Mutating a nanobody against a glutaredoxin domain

The target is a eukaryotic protein containing a glutaredoxin domain. The site of interest lies near its N-terminus, along a helix and the loop residues close by.

Target sequence: MGITASRSSGPRATMALSKAQAIVDANPVAIFSKTYCPYCTRVKKLFSQLGAKAKVVELDTEEDGDEIQNALAQMTGQRTVPNVFIGGKSIGGSDSTSALHSQGKLVPQLQAVKAL

The binder is a nanobody of 125 residues, with the binding loops CDR1, CDR2 and CDR3.

Starting sequence: QVQLVESGGGSVQAGGSLRLSCAASGKDYKIIVMGWFRQAPGKEREGVAALDGKTGSPYYADSVKGRFTVSLDNAKNTVYLQMNSLKPEDTALYYCAALAVSRRTRNYLDLGIYWGQGTQVTVSA

This is the structural model for those sequences.
Amino acid sequence: MGITASRSSGPRATMALSKAQAIVDANPVAIFSKTYCPYCTRVKKLFSQLGAKAKVVELDTEEDGDEIQNALAQMTGQRTVPNVFIGGKSIGGSDSTSALHSQGKLVPQLQAVKAL
Amino acid sequence: QVQLVESGGGSVQAGGSLRLSCAASGKDYKIIVMGWFRQAPGKEREGVAALDGKTGSPYYADSVKGRFTVSLDNAKNTVYLQMNSLKPEDTALYYCAALAVSRRTRNYLDLGIYWGQGTQVTVSA
């Protein structure tokens, strides 16, 4: 885990929390990702193969990526990527997303939010 | 696109006060958060104060709590930073920043952080 002792309070944290919340609220599917993460690539590929519309945020390329990641941990209890939201609700990471798909539950959820 | 214009910077002696203003303008946007950041020479930009547009709740850096107050005038789309009990270490270029949503098409949002050009605050001993 990162060693930077940046606190998650104050104006930068407020801006990042509001930004993360706005992204998940405004997009039927939001995927918080890092470009070098194999699990993130796997999740993005799954949504692409399904033809689903998804907003992808690559935290490692965002100036405020660390603050957004801290905000996601505060929102969901999960700091790790990928962090996947459908209809504004966290469904977890790569394992949780794959499990939903194998259970036949992912496509219906995507249809319900009109991501398909 | 959102345009932010700062004003109110200047020089003041330690212990003095200044009031910064940041007027937002543009078309087809909605501001979610407005805030103030500052950068002193040779240092990283730091957050000073922010105001949540939904709740009106203010947030401050520890170094300015009790001395600075952020507020919003909705009628003028203007955020203010009242800076009291100024210290030489408050010397910096002060930037207004806004998190704003500009276009909404079906299920997608175009979100960005917009910055002003900055206004200089100089506090002499």

Residues are numbered sequentially along each chain, not by an antibody scheme. Every structure and every effect on binding here is a computer prediction, not a measurement. Each mutant is compared with the parent sequence, meaning the best design up to that point. All mutations are in the nanobody.

What happens when aspartate 52 to glutamine, in CDR2, is combined with tyrosine 108 to serine, in CDR3? The starting design has no reliable placement on the target, so neither old residue has known partners. The predicted effect is negative, and the starting sequence remains the parent. The mutant cannot be placed reliably either, so contacts offer no explanation, and the effects of the two mutations cannot be separated.

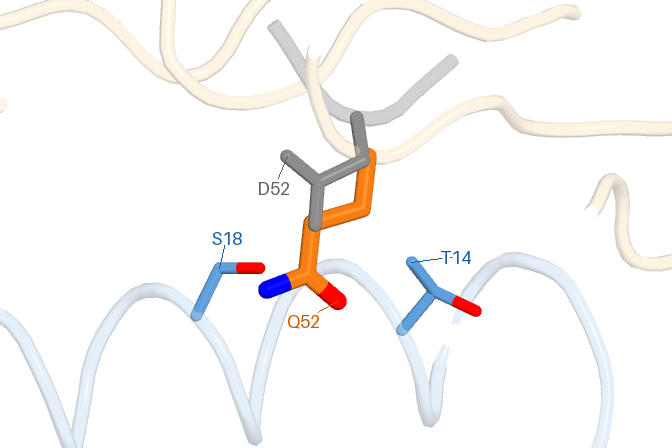
Aspartate 52 to glutamine is shown with target Thr14 and Ser18, with the old side chain in gray, the new one in orange and target residues in blue, as in all the close-ups. These views use one predicted model apiece and draw its polar contacts as dashes; the text counts only contacts that most of the models share.

What does alanine 50 to isoleucine do in CDR2? With the parent's position still uncertain, the alanine has no contacts that can be assigned. This mutation is predicted to strengthen binding, and it is carried forward. The nanobody now takes up a definite position, with Ile50 against Pro11, Thr14 and Met15 of the target. These residues offer a largely nonpolar patch, which a branched hydrocarbon side chain can probably cover where alanine's methyl group falls short.

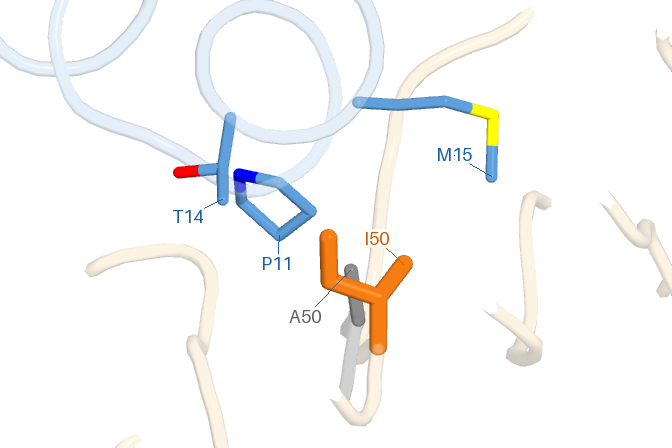
Alanine 50 to isoleucine is shown with target Pro11, Thr14 and Met15.

How does leucine 111 to valine fare in CDR3? The leucine rests against Lys19, Ala22 and Ile23 on the target helix. Predicted binding is greatly improved, and this mutant becomes the parent sequence. Valine keeps Ala22 and Ile23 and gives up Lys19. The shorter side chain may let the loop settle more comfortably on the helix while still covering its nonpolar face.

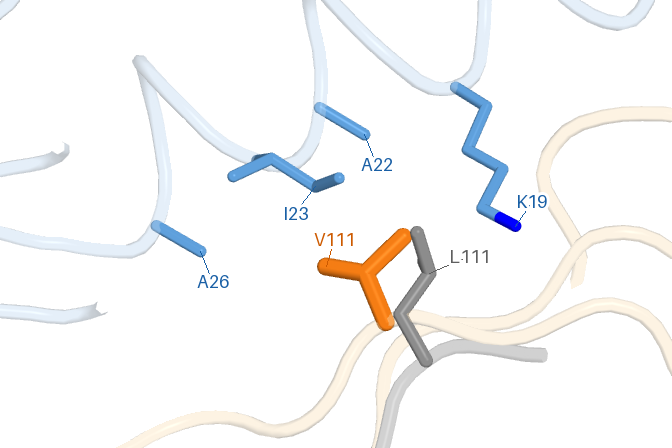
Leucine 111 to valine is shown with target Lys19, Ala22, Ile23 and Ala26.

What is the effect of isoleucine 50 to methionine? The isoleucine covers the target's Pro11, Thr14 and Met15. The mutant is predicted to bind much more weakly, so isoleucine stays. Methionine meets the same residues, and the contacts alone do not explain the loss. Its longer, unbranched and more flexible side chain may fill the space less snugly.

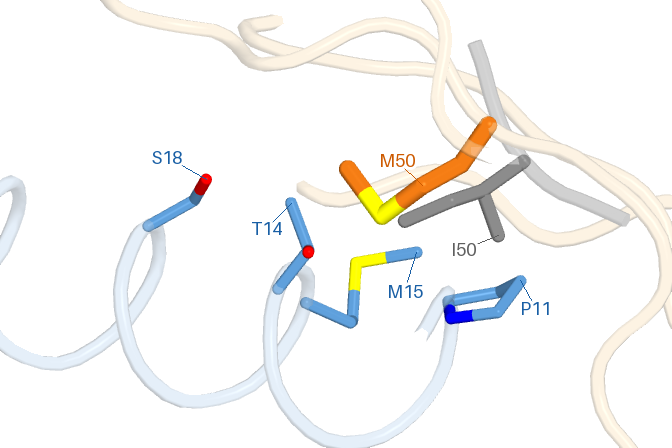
Isoleucine 50 to methionine is shown with target Pro11, Thr14, Met15 and Ser18.

What comes of tyrosine 108 to isoleucine? This CDR3 tyrosine only grazes the target's Asn27. Predicted binding is essentially unchanged, and the parent sequence is kept. Isoleucine makes no lasting contact with the target, which suggests that the tyrosine's ring and hydroxyl contribute little at this edge of the interface.

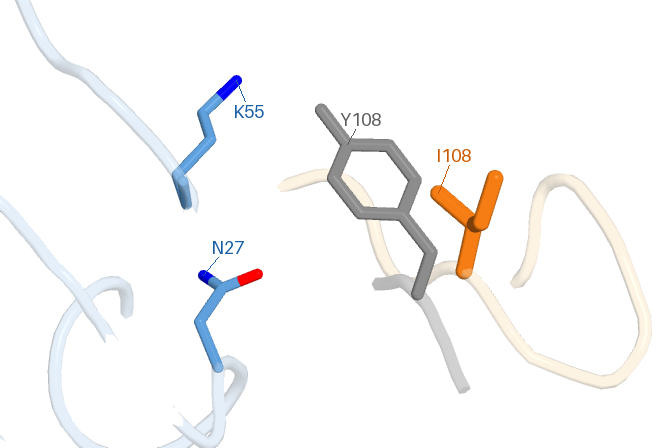
Tyrosine 108 to isoleucine is shown with target Asn27 and Lys55.

How does the design respond to leucine 99 to isoleucine? This CDR3 leucine lies against Met15, Ser18 and Lys19 of the target. The predicted effect is strongly negative, and the mutation is dropped. Isoleucine keeps those partners. Elsewhere, the backbone of nanobody Leu109 even gains a hydrogen bond to target Asn27, and nanobody Asp110 gains a salt bridge with target Lys55, so the contacts do not account for the result. Isoleucine branches closer to the backbone than leucine does, which may disturb the fit or the shape of the loop.

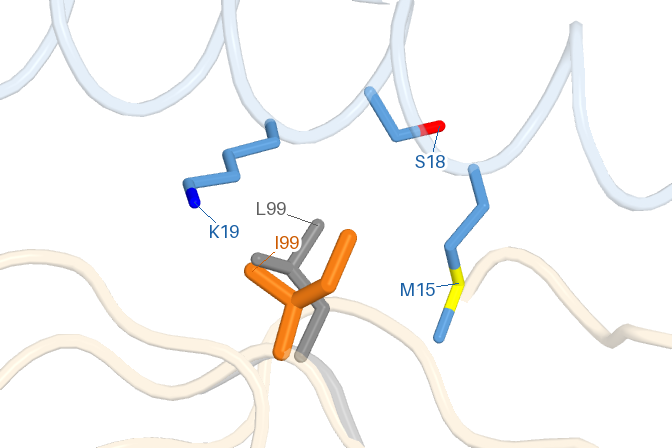
Leucine 99 to isoleucine is shown with target Met15, Ser18 and Lys19.

What happens when isoleucine 50 to lysine is paired with valine 101 to methionine? Ile50 sits on the target's Pro11, Thr14 and Met15, while Val101, in CDR3, just brushes target Ala22. Together the mutations are predicted to weaken binding greatly, and neither is kept. The mutant no longer has a dependable position on the target. Putting a charge on a nonpolar patch is a plausible cause, although the methionine may share the responsibility.

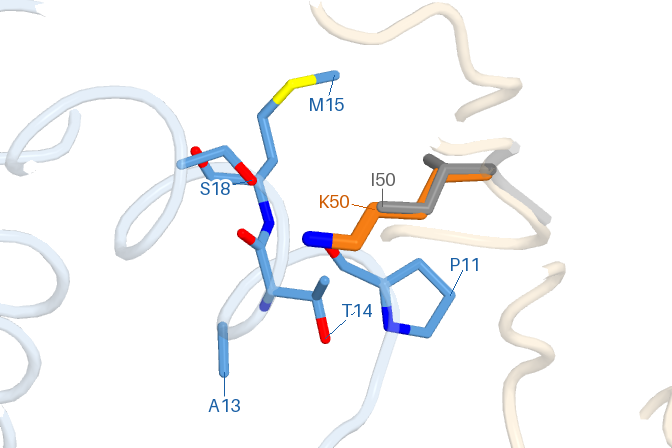
Isoleucine 50 to lysine is shown with target Pro11, Ala13, Thr14, Met15 and Ser18, with the mutant overlaid on the parent's pose.

What about valine 33 to phenylalanine together with tyrosine 108 to lysine? Val33, in CDR1, touches the target's Met15, and Tyr108 has only its faint contact with target Asn27. Predicted binding stays about the same, so the parent sequence stands. Phenylalanine trades Met15 for Thr14 and Ser18, and the lysine finds no stable partner. Both positions seem tolerant, though opposing effects could be canceling out.

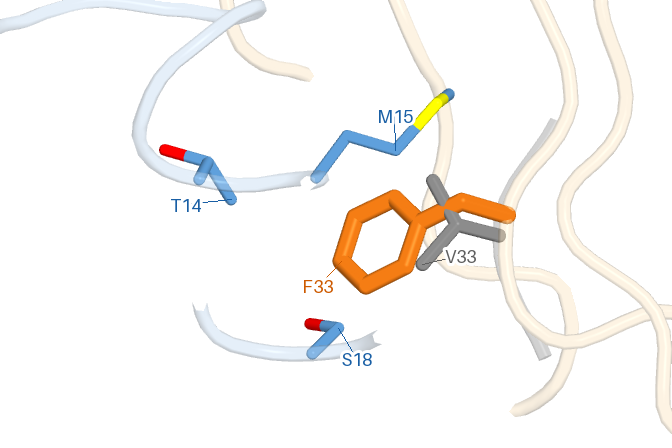
Valine 33 to phenylalanine is shown with target Thr14, Met15 and Ser18.

What does valine 33 to methionine do on its own? The valine's partner on the target is Met15. The predicted effect is neutral, and valine is retained. Methionine keeps Met15 and also reaches Ser18. There appears to be room here for a larger nonpolar side chain, but little to gain from touching a small polar serine.

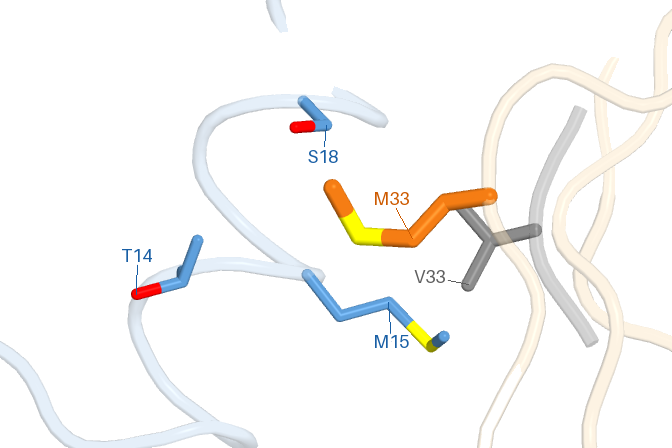
Valine 33 to methionine is shown with target Thr14, Met15 and Ser18.

How does isoleucine 50 to phenylalanine fare? The side chain being replaced lies on Pro11, Thr14 and Met15 of the target. Predicted binding is sharply reduced, and the parent sequence is unchanged. The nanobody can no longer be placed with confidence. Phenylalanine is nonpolar like isoleucine, so the likely trouble is a broad, rigid ring that does not fit the space.

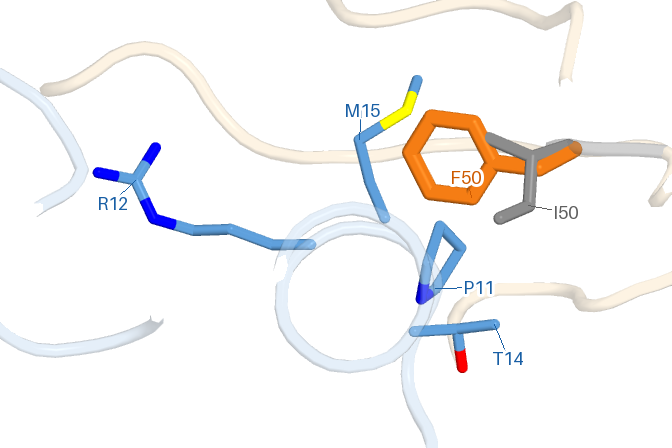
Isoleucine 50 to phenylalanine is shown with target Pro11, Arg12, Thr14 and Met15, with the mutant overlaid on the parent's pose.

What follows from isoleucine 50 to tyrosine along with tyrosine 108 to phenylalanine? In the parent, Ile50 meets the target's Pro11, Thr14 and Met15, and Tyr108 skims its Asn27. This mutant is predicted to bind far more weakly and is set aside. Its position on the target is uncertain. The mutations are not tested separately, but the ring at position 50 is the likelier cause, since phenylalanine alone does similar harm there and position 108 has tolerated larger changes.

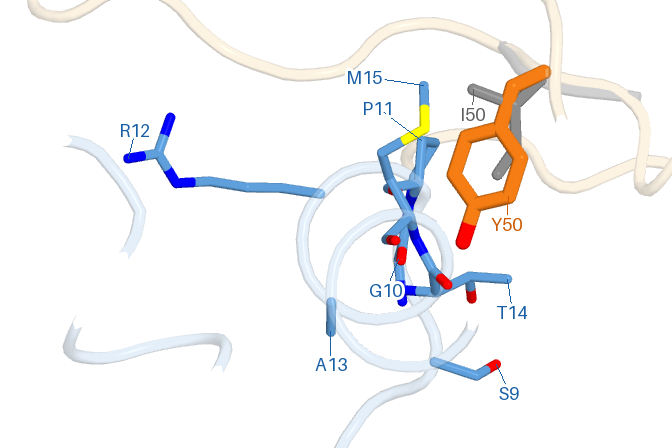
Isoleucine 50 to tyrosine is shown with target residues Ser9 through Met15, with the mutant overlaid on the parent's pose.

What is the effect of valine 111 to threonine? The valine nestles against the target's Ala22 and Ile23. The mutation is predicted to weaken binding, so valine stays. Threonine keeps Ile23 but loses Ala22. It has nearly the shape of valine, with a hydroxyl in place of one methyl group, so the comparison suggests that this spot favors nonpolar chemistry as well as small size.

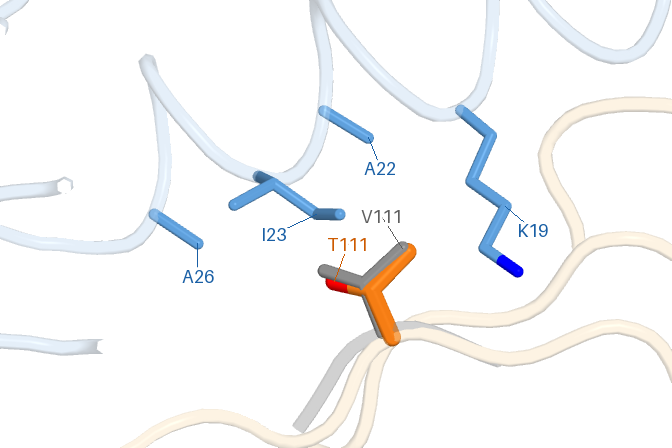
Valine 111 to threonine is shown with target Lys19, Ala22, Ile23 and Ala26.

How does the design respond to isoleucine 50 to leucine? Again the starting contacts are the target's Pro11, Thr14 and Met15. Predicted binding is about unchanged, and the parent keeps its isoleucine. Leucine covers the same patch. A branched hydrocarbon of this size seems to be what matters at position 50, whereas the same pair of side chains is not interchangeable at position 99.

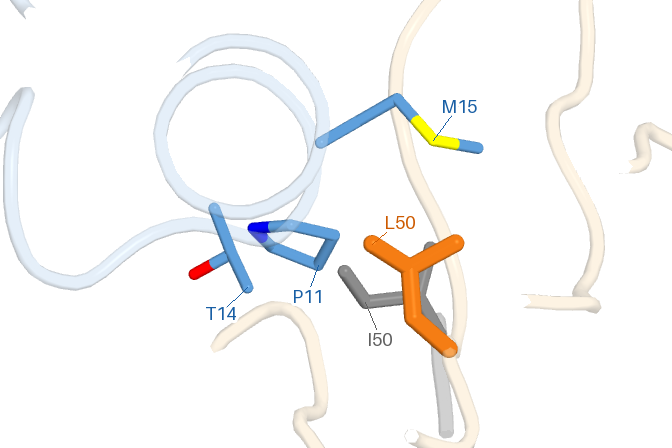
Isoleucine 50 to leucine is shown with target Pro11, Thr14 and Met15.

What comes of isoleucine 113 to phenylalanine? This CDR3 isoleucine leans on the target's Met15 and Lys19. The predicted effect is negative by a wide margin, and the mutation is not kept. Phenylalanine touches the same residues, so lost contacts are not the explanation. Nanobody Leu99 also meets Met15 and Lys19, and a ring may crowd this shared region.

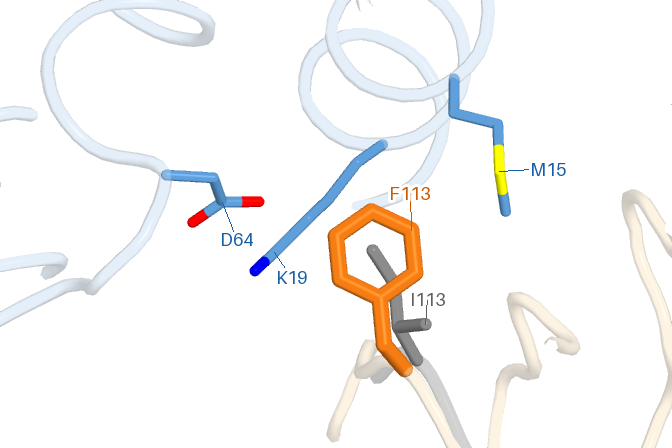
Isoleucine 113 to phenylalanine is shown with target Met15, Lys19 and Asp64.

What does valine 111 to proline do? The valine's partners on the target are Ala22 and Ile23. The mutant is predicted to bind more weakly, leaving the parent sequence in place. Proline keeps both partners and adds Ala26, yet the wider contact does not help. Although small and nonpolar, proline restricts the backbone and removes its amide hydrogen, which may strain the loop.

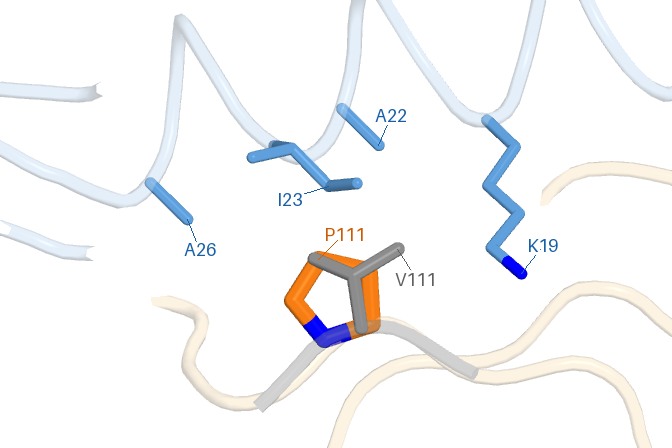
Valine 111 to proline is shown with target Lys19, Ala22, Ile23 and Ala26.

What happens when tyrosine 108 to serine is combined with aspartate 110 to glutamate? Both CDR3 residues make only glancing contact with the target, Tyr108 with Asn27 and Asp110 with Lys55. Predicted binding is improved, and both mutations are carried forward. Neither new side chain holds a persistent contact with the target, so the gain is not explained by direct interactions. A change in the loop's preferred shape is possible, but neither mutation can be credited alone.

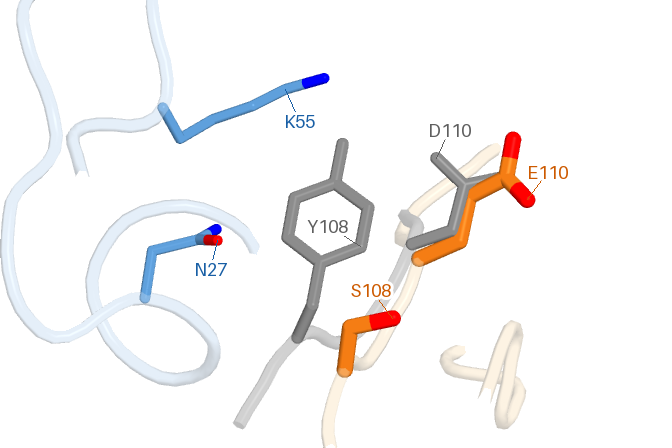
Tyrosine 108 to serine and aspartate 110 to glutamate are shown with target Asn27 and Lys55.

That mutant is the best design overall. It carries alanine 50 to isoleucine, tyrosine 108 to serine, aspartate 110 to glutamate and leucine 111 to valine. It is predicted to bind much more tightly than the starting design, and its interface is modeled with confidence.

Final sequence: QVQLVESGGGSVQAGGSLRLSCAASGKDYKIIVMGWFRQAPGKEREGVAILDGKTGSPYYADSVKGRFTVSLDNAKNTVYLQMNSLKPEDTALYYCAALAVSRRTRNSLEVGIYWGQGTQVTVSA

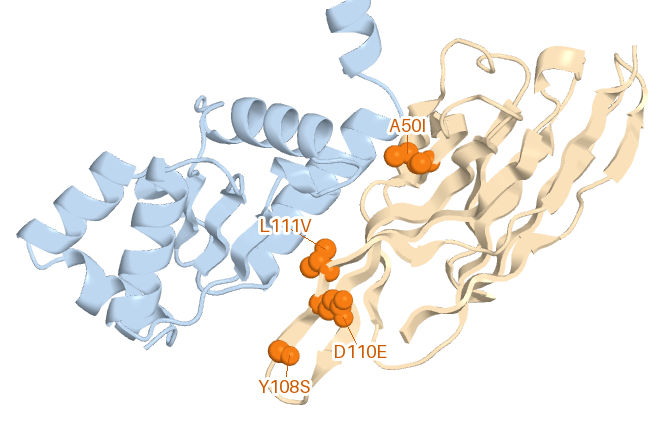
The final complex is shown with the target in pale blue, the nanobody in pale orange and the side chains that differ from the start as orange spheres.

What does this target want from a binder? The predictions favor well-fitted nonpolar side chains along the target helix from Pro11 to Ala26. Target Met15 is the hub, met by the nanobody's Val33, Phe37, Ile50, Leu99 and Ile113. Further modeled contacts come from nanobody residues that are never mutated here: framework Phe37 also touches target Arg12, the backbone of framework Arg45 forms a hydrogen bond to Arg12, Tyr59 lies on Thr14, and Leu109 lies on Ala26.

At nanobody position 50, the predictions favor a medium-sized branched hydrocarbon, either isoleucine or leucine. They disfavor alanine, methionine and phenylalanine, and probably lysine and tyrosine too. Position 111, facing target Ala22 and Ile23, does best with small, nonpolar valine, rather than longer leucine, polar threonine or constrained proline. Leucine is preferred to isoleucine at position 99, and isoleucine to phenylalanine at position 113. Positions 33 and 108 allow more freedom, and serine at 108 with glutamate at 110 is favored as a pair. The predictions argue against adding bulk or polarity to the closely fitted positions, and against assuming that extra contacts mean tighter binding.